The target is autophagy-related protein 8B, a ubiquitin-like protein of land plants. Its binding site is an exposed strand flanked by helices, with hydrophobic patches bordered by basic side chains.

Target sequence: MAKSSFKLDHTLERRQAEANRIREKYSDRIPVIVEKAERSDIPDIDKKKYLVPADLTVGQFVYVVRKRIKLSPEKAIFIFVKNTLPPTAALMSAIYEENKDEDGFLYMTYSGENTFGLL

Starting design, a 93-residue minibinder: SLGPDEAILYVEVLREPSGDALLVVEIEGFGPDPFPVVFHIPKPSPDFYELVEQILEAIRNLLDVENLEVLSVEAEVDENGRIKRLKIRVRKR

The predicted pose of the binder on its target:
Amino acid sequence: MAKSSFKLDHTLERRQAEANRIREKYSDRIPVIVEKAERSDIPDIDKKKYLVPADLTVGQFVYVVRKRIKLSPEKAIFIFVKNTLPPTAALMSAIYEENKDEDGFLYMTYSGENTFGLL
Amino acid sequence: SLGPDEAILYVEVLREPSGDALLVVEIEGFGPDPFPVVFHIPKPSPDFYELVEQILEAIRNLLDVENLEVLSVEAEVDENGRIKRLKIRVRKR
Repeated sequence: MAKSSFKLDHTLERRQAEANRIREKYSDRIPVIVEKAERSDIPDIDKKKYLVPADLTVGQFVYVVRKRIKLSPEKAIFIFVKNTLPPTAALMSAIYEENKDEDGFLYMTYSGENTFGLL
Repeated sequence: SLGPDEAILYVEVLREPSGDALLVVEIEGFGPDPFPVVFHIPKPSPDFYELVEQILEAIRNLLDVENLEVLSVEAEVDENGRIKRLKIRVRKR
């Protein structure tokens, strides 16, 4: 299993403090950590932390990630939460409430393959 | 260069097939939170000045500031002449 580099680089206490501060300051936003799956040859993303509207769909956020990594329109991208593909029509707020980490961030992993966890 | 009440807003405008826009905004200035903020604009105006005002309104609401004075605007357009990127220098009041 790939481990989050954000979690490796920051203590739980610091991550919790940051997520709490974000949620207090931007109460209608979802704090998201986006990371590449270790074995995927898909391009790297330049920024890991995103604040997204509660009513943004998963599909809309996938579109943002595609554009930030400058992925060609013909290439596939898959974004996972806890090793599962969330529905594209789901709201980011619903995904957040069901899957938020103990630190208060939502963690998402992107890959060019629909085989998360098998590499 | 940047005063304490000034910032640079780097805005990327992403157009969905539906006609909606998604904004990815990075703010340089106003404190320690330099990560991208996403906005959803359901009915982006085709008029340049109206769209810039829609973007500024969204950002004012996020930042909970009464006014953002525009100091300068630089725009990059796509092949259809629509705004692709903006660099907006602002001062909060």

All structures and binding outcomes here are computational predictions, not measurements. Mutated residues belong to the binder, and the partners they contact belong to the target.

Trial 1 makes L14S + F35H. Leu14, in the first strand, rests against Val64 and Lys67, and the loop residue Phe35 against Ile22, Lys49 and Leu51. Predicted binding is reduced. Ser14 touches Tyr63 instead, while His35 keeps its neighbours and hydrogen-bonds to Glu18. That bond probably cannot repay the loss of hydrophobic surface.

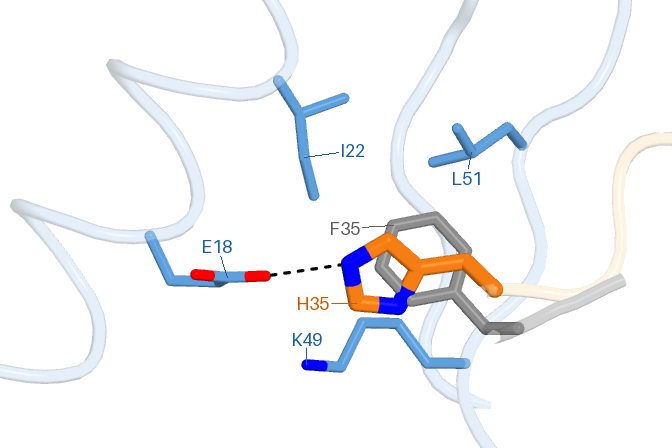
F35H (old side chain gray, new orange) with target Glu18, Ile22, Lys49 and Leu51 (blue). These views use one predicted model apiece and draw its polar contacts as dashes; the discussion ignores those that don't recur across predictions.

Trial 2, E12R + L14R, replaces Glu12, which forms a salt bridge with Arg68, and Leu14 beside Val64. The modelled interface deteriorates sharply. Arg12 faces the like-charged Arg68, and Arg14 contacts Tyr63 and Lys67 but not Val64. Two added positive charges probably suit this basic helix poorly.

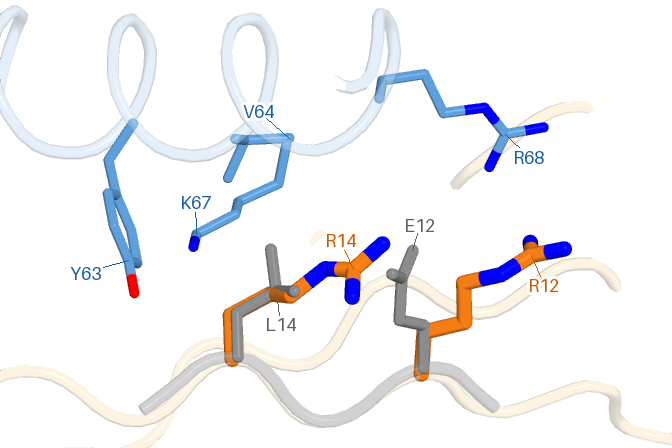
E12R + L14R with target Tyr63, Val64, Lys67 and Arg68.

Trial 3 tests L62Y + L63I in the binder's helix, where Leu62 meets Tyr26 and Arg29, and Leu63 grazes Tyr26. Predicted binding is essentially unchanged. Tyr62 trades Arg29 for Leu51, apparently an even exchange, and Ile63 makes no lasting contact.

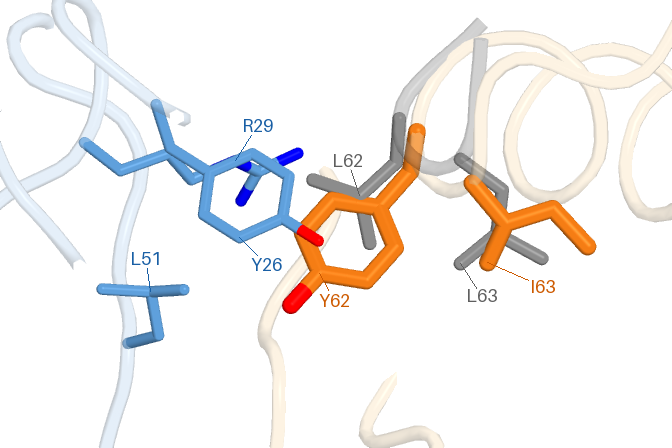
L62Y + L63I with target Tyr26, Arg29 and Leu51.

Trial 4 introduces E16Q + E26Q. Glu16 hydrogen-bonds to Gln60 and touches Tyr63; Glu26, in the second strand, forms salt bridges with Lys47 and Arg68, close to Asp46. The variant comes out behind in the prediction. Gln16 retains only Tyr63, and Gln26 still reaches both basic residues but lacks the charge to pair with them, a likely cost.

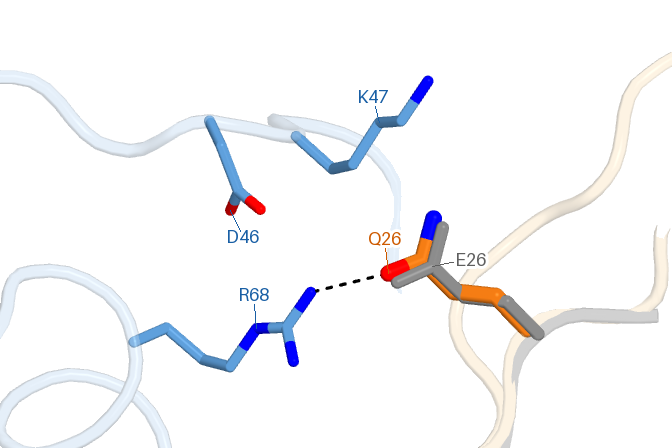
E26Q with target Asp46, Lys47 and Arg68.

In trial 5, L22T + P36R, Leu22 initially lies against Gln60 and Val64, while Pro36 touches Lys47 and Tyr50 and pairs its backbone with Leu51. The predicted effect is strongly negative. Thr22 hardly reaches Val64. Arg36 gains a salt bridge to Asp46 and new hydrogen bonds but sits near Arg68, which loses its bridge to binder Glu26. Both lost packing and repulsion may contribute.

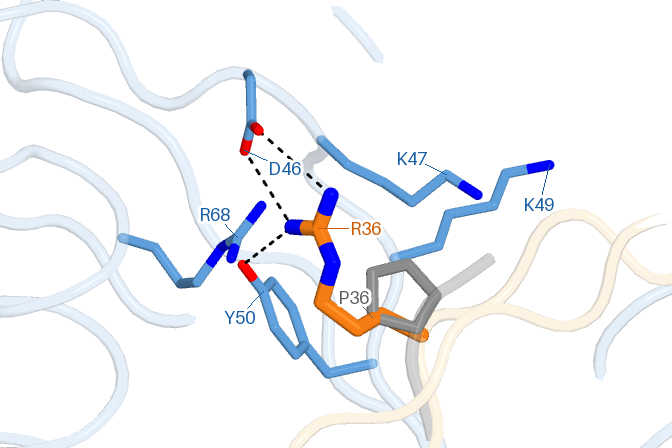
P36R with target Asp46, Lys47, Lys49, Tyr50 and Arg68.

Trial 6 makes P34D + V37F. The loop residue Pro34 only brushes Lys47, and Val37, in the third strand, contacts Leu51. This variant is predicted to bind better and becomes the best design so far. Asp34 remains peripheral, whereas Phe37 spans Leu51 and Tyr26. Broader aromatic packing is the likelier explanation, although the mutations are not tested separately.

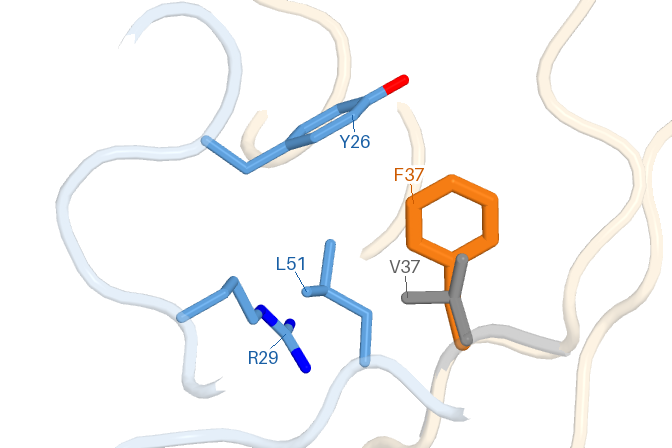
V37F with target Tyr26, Arg29 and Leu51.

Trial 7, E26Y + F37I, alters Glu26, bridged to Arg68, and Phe37, lying over Tyr26 and Leu51. The modelled interface deteriorates. The binder's new tyrosine merely skims Lys47, and Ile37 reaches only Leu51. Losing either the salt bridge or the aromatic contact could be responsible.

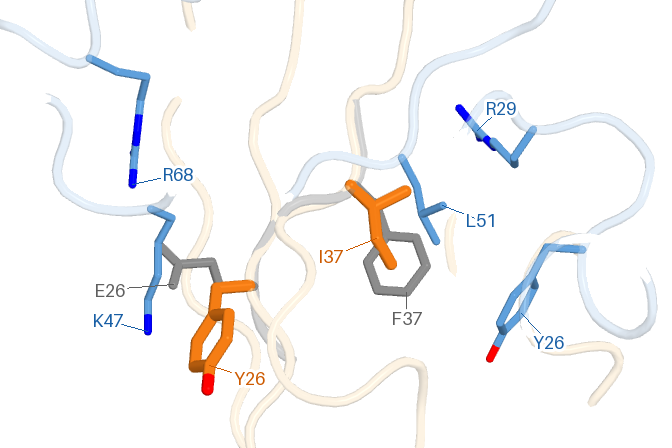
E26Y + F37I with target Tyr26, Arg29, Lys47, Leu51 and Arg68.

Trial 8 combines L22A + E26Q, replacing the leucine against Gln60 and Val64 and the glutamate paired with Arg68. It comes out far behind in the prediction. Both new side chains make only marginal contact, and binder Glu16 loses its bond to Gln60. As with threonine, a short residue at position 22 seems to leave Val64 poorly covered.

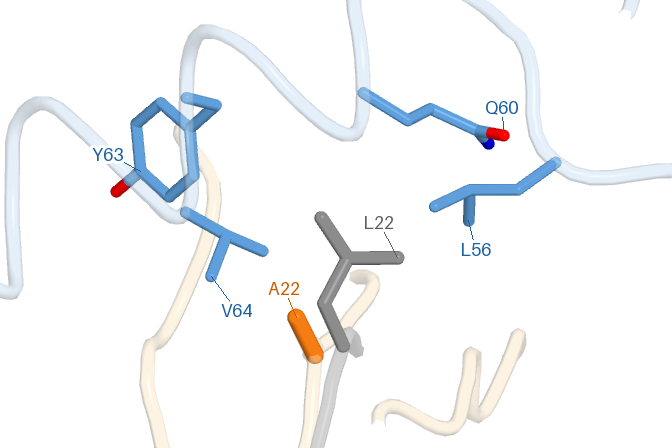
L22A with target Leu56, Gln60, Tyr63 and Val64.

Trial 9 tries E12D + L14I, where Glu12 pairs with Arg68 and Leu14 now touches Tyr63, Val64 and Lys67. The prediction hardly moves. Asp12 keeps the salt bridge and Ile14 the same neighbours, so preserving charge and hydrophobic bulk appears sufficient.

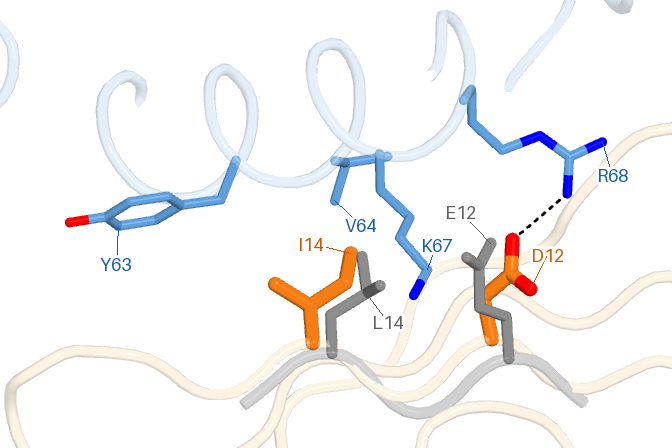
E12D + L14I with target Tyr63, Val64, Lys67 and Arg68.

Trial 10 makes P36A + V38I in the third strand. Pro36 contacts Lys47 and Tyr50, Val38 sits among Val52, Pro53, Leu56 and Val64, and both pair their backbones with Leu51. Predicted binding is improved, and both mutations are carried forward. Ala36 supplies the amide hydrogen that proline lacks and adds a backbone bond to Lys49, while Ile38 also reaches Tyr50. Extended strand pairing and a fuller pocket may both help.

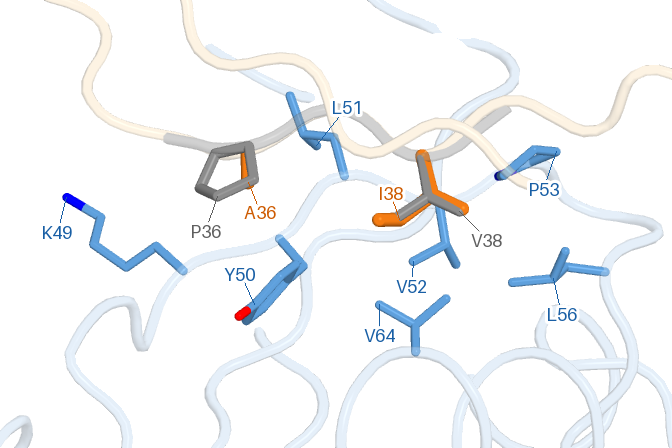
P36A + V38I with target Lys49, Tyr50, Leu51, Val52, Pro53, Leu56 and Val64.

Trial 11 is E16Y + L63Y. Glu16 hydrogen-bonds to Gln60, and Leu63 is in faint contact with Tyr26. The predicted effect is negative. Tyr16 lies against Gln60 and Tyr63 without the hydrogen bond, position 63 stays marginal, and binder Leu62 loses Arg29. The contacts do not single out a cause.

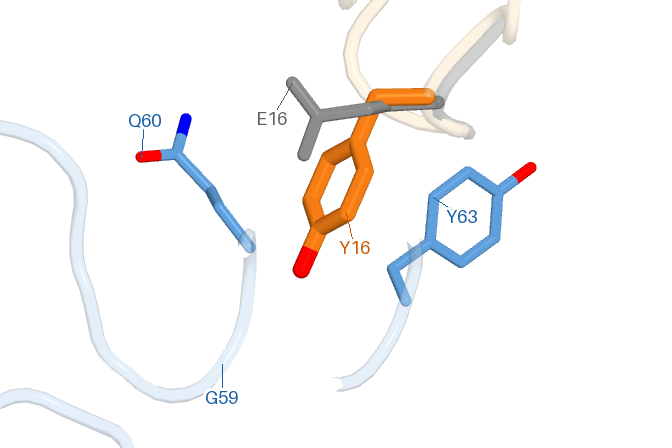
E16Y with target Gly59, Gln60 and Tyr63.

Trial 12, E16V + L22M, changes Glu16, bonded to Gln60, and Leu22, against Gln60 and Val64. Predicted binding stays about level. Val16 touches Tyr63, and Met22 keeps leucine's partners while adding Leu56. Either the hydrogen bond is dispensable or methionine compensates for it.

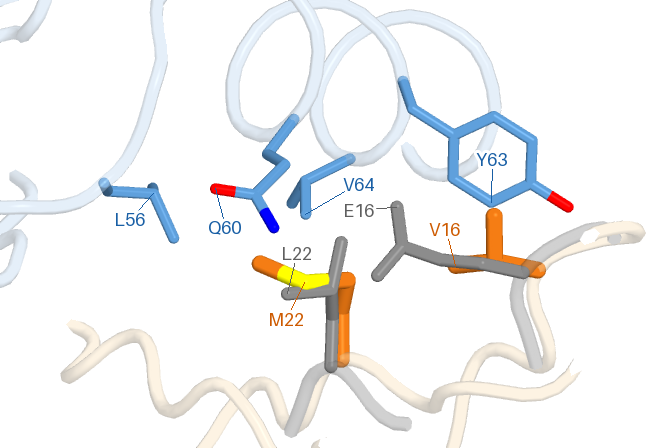
E16V + L22M with target Leu56, Gln60, Tyr63 and Val64.

Trial 13 applies L14Y + F37R to Leu14, against Val64 and Lys67, and Phe37, against Tyr26 and Leu51. The variant is predicted to bind much worse. Its placement on the target is too uncertain to assign contacts. Plausibly tyrosine is too bulky, or arginine is unwelcome on a hydrophobic patch near target Arg29.

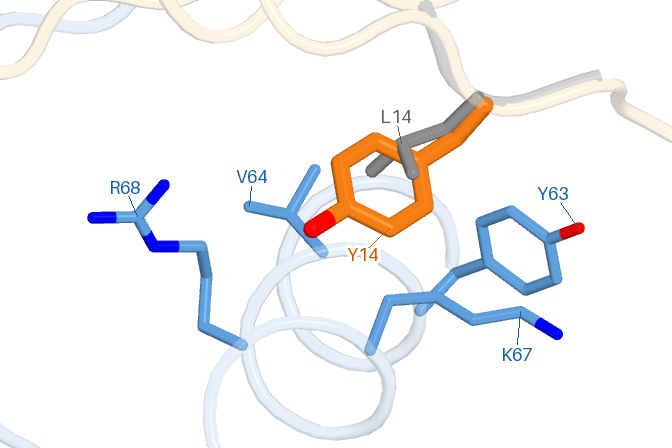
L14Y, with the variant superposed on the earlier design's pose, and target Tyr63, Val64, Lys67 and Arg68.

Trial 14 makes I38A + L62F. Ile38 occupies the pocket of Tyr50, Val52, Pro53, Leu56 and Val64, and Leu62 meets Tyr26 and Arg29. Predicted binding is greatly reduced. Ala38 keeps the backbone pairing but, within the pocket, touches only Val64. Phe62 shifts toward Leu51, Val52 and Pro53, and binder Phe37 loses Tyr26. The emptied pocket is probably the main cost.

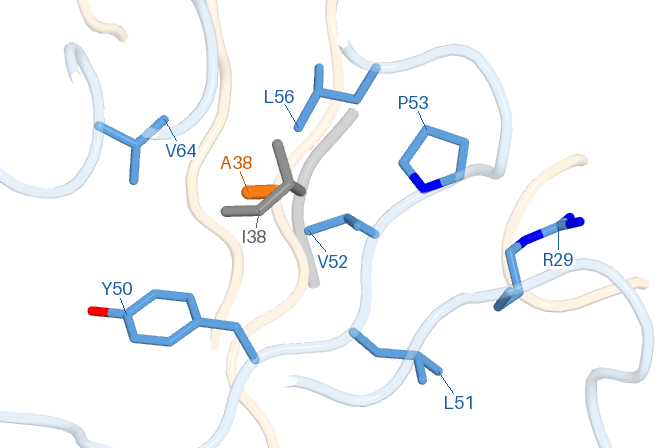
I38A with target Arg29, Tyr50, Leu51, Val52, Pro53, Leu56 and Val64.

Trial 15, E16W + L22R, returns to the glutamate bonded to Gln60 and the leucine covering Val64. It falls behind in the prediction. Trp16 rests on Gln60 and Tyr63, while Arg22 touches Leu56 and hydrogen-bonds to Gln60 but leaves Val64. A charged group probably suits this nonpolar spot poorly, and bulk at position 16 may also hurt.

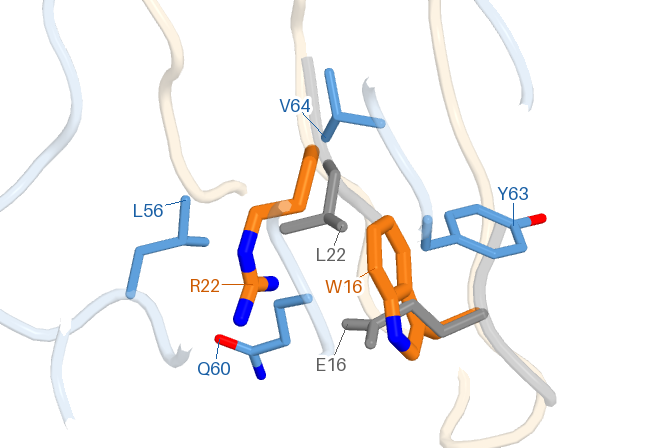
E16W + L22R with target Leu56, Gln60, Tyr63 and Val64.

Trial 16 tests F35V + L62F. Phe35 now nestles among Glu18, Ile22, Lys49, Tyr50, Leu51 and Phe105, and Leu62 contacts Tyr26 and Arg29. The modelled interface deteriorates. Phe62 keeps leucine's partners, but Val35 retains only Lys49 and Leu51, and binder Asp33 loses its salt bridges to Arg21 and Lys25. Valine seems too small to fill this pocket and anchor the loop.

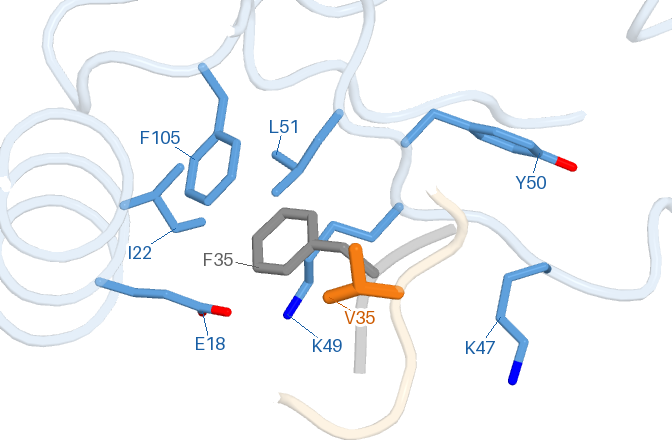
F35V with target Glu18, Ile22, Lys47, Lys49, Tyr50, Leu51 and Phe105.

Trial 17 makes E12K + F39L, where Glu12 pairs with Arg68 and Phe39 grazes Arg29. The predicted effect is negligible. Lys12 loses the salt bridge and only brushes Lys67, and Leu39 stays marginal. That bridge thus seems expendable, suggesting that Arg14 was the larger problem in trial 2.

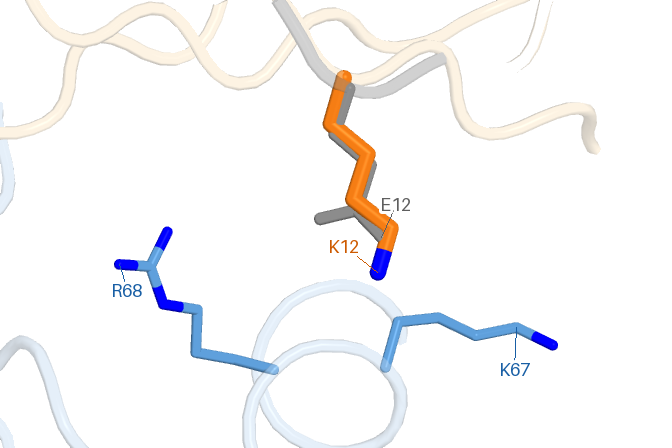
E12K with target Lys67 and Arg68.

The best design overall is that of trial 10, carrying P34D + P36A + V37F + V38I. Its modelled interface is confident, and it is predicted to bind far better than the start.

Final design: SLGPDEAILYVEVLREPSGDALLVVEIEGFGPDDFAFIFHIPKPSPDFYELVEQILEAIRNLLDVENLEVLSVEAEVDENGRIKRLKIRVRKR

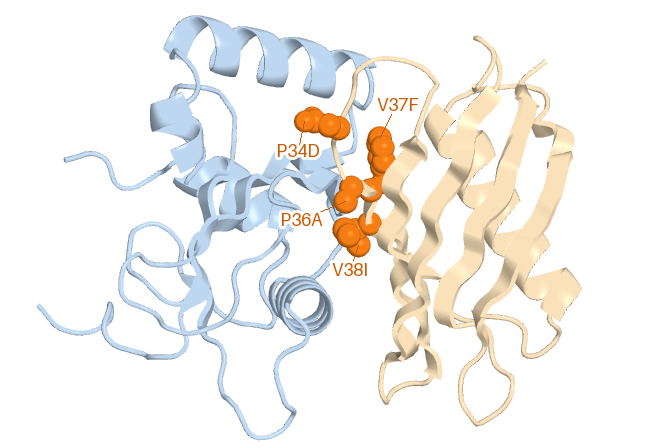
The final complex, with the target pale blue, the binder pale orange and side chains that differ from the start as orange spheres.

The predictions favor a binder strand that pairs with target Lys49 and Leu51 and has a hydrophobic anchor toward each end: phenylalanine at binder position 35, in the pocket by Ile22 and Phe105, and isoleucine at 38, in the pocket by Val52 and Leu56. Between them, they favor alanine at 36, with its free backbone amide, and an aromatic ring at 37 over target Tyr26 and Leu51.

Around target Val64, medium-sized nonpolar side chains fare best: leucine or isoleucine at binder position 14, and leucine or methionine at 22. Glutamate is preferred at 26, facing target Arg68, while binder positions 12 and 39 appear more tolerant. Because every mutation was tested with a partner, these assignments are inferences. The predictions argue against shrinking the hydrophobic contacts, neutralizing binder Glu26, placing large aromatics at 14 or 16, and adding arginine against the target's nonpolar patches or their basic rim.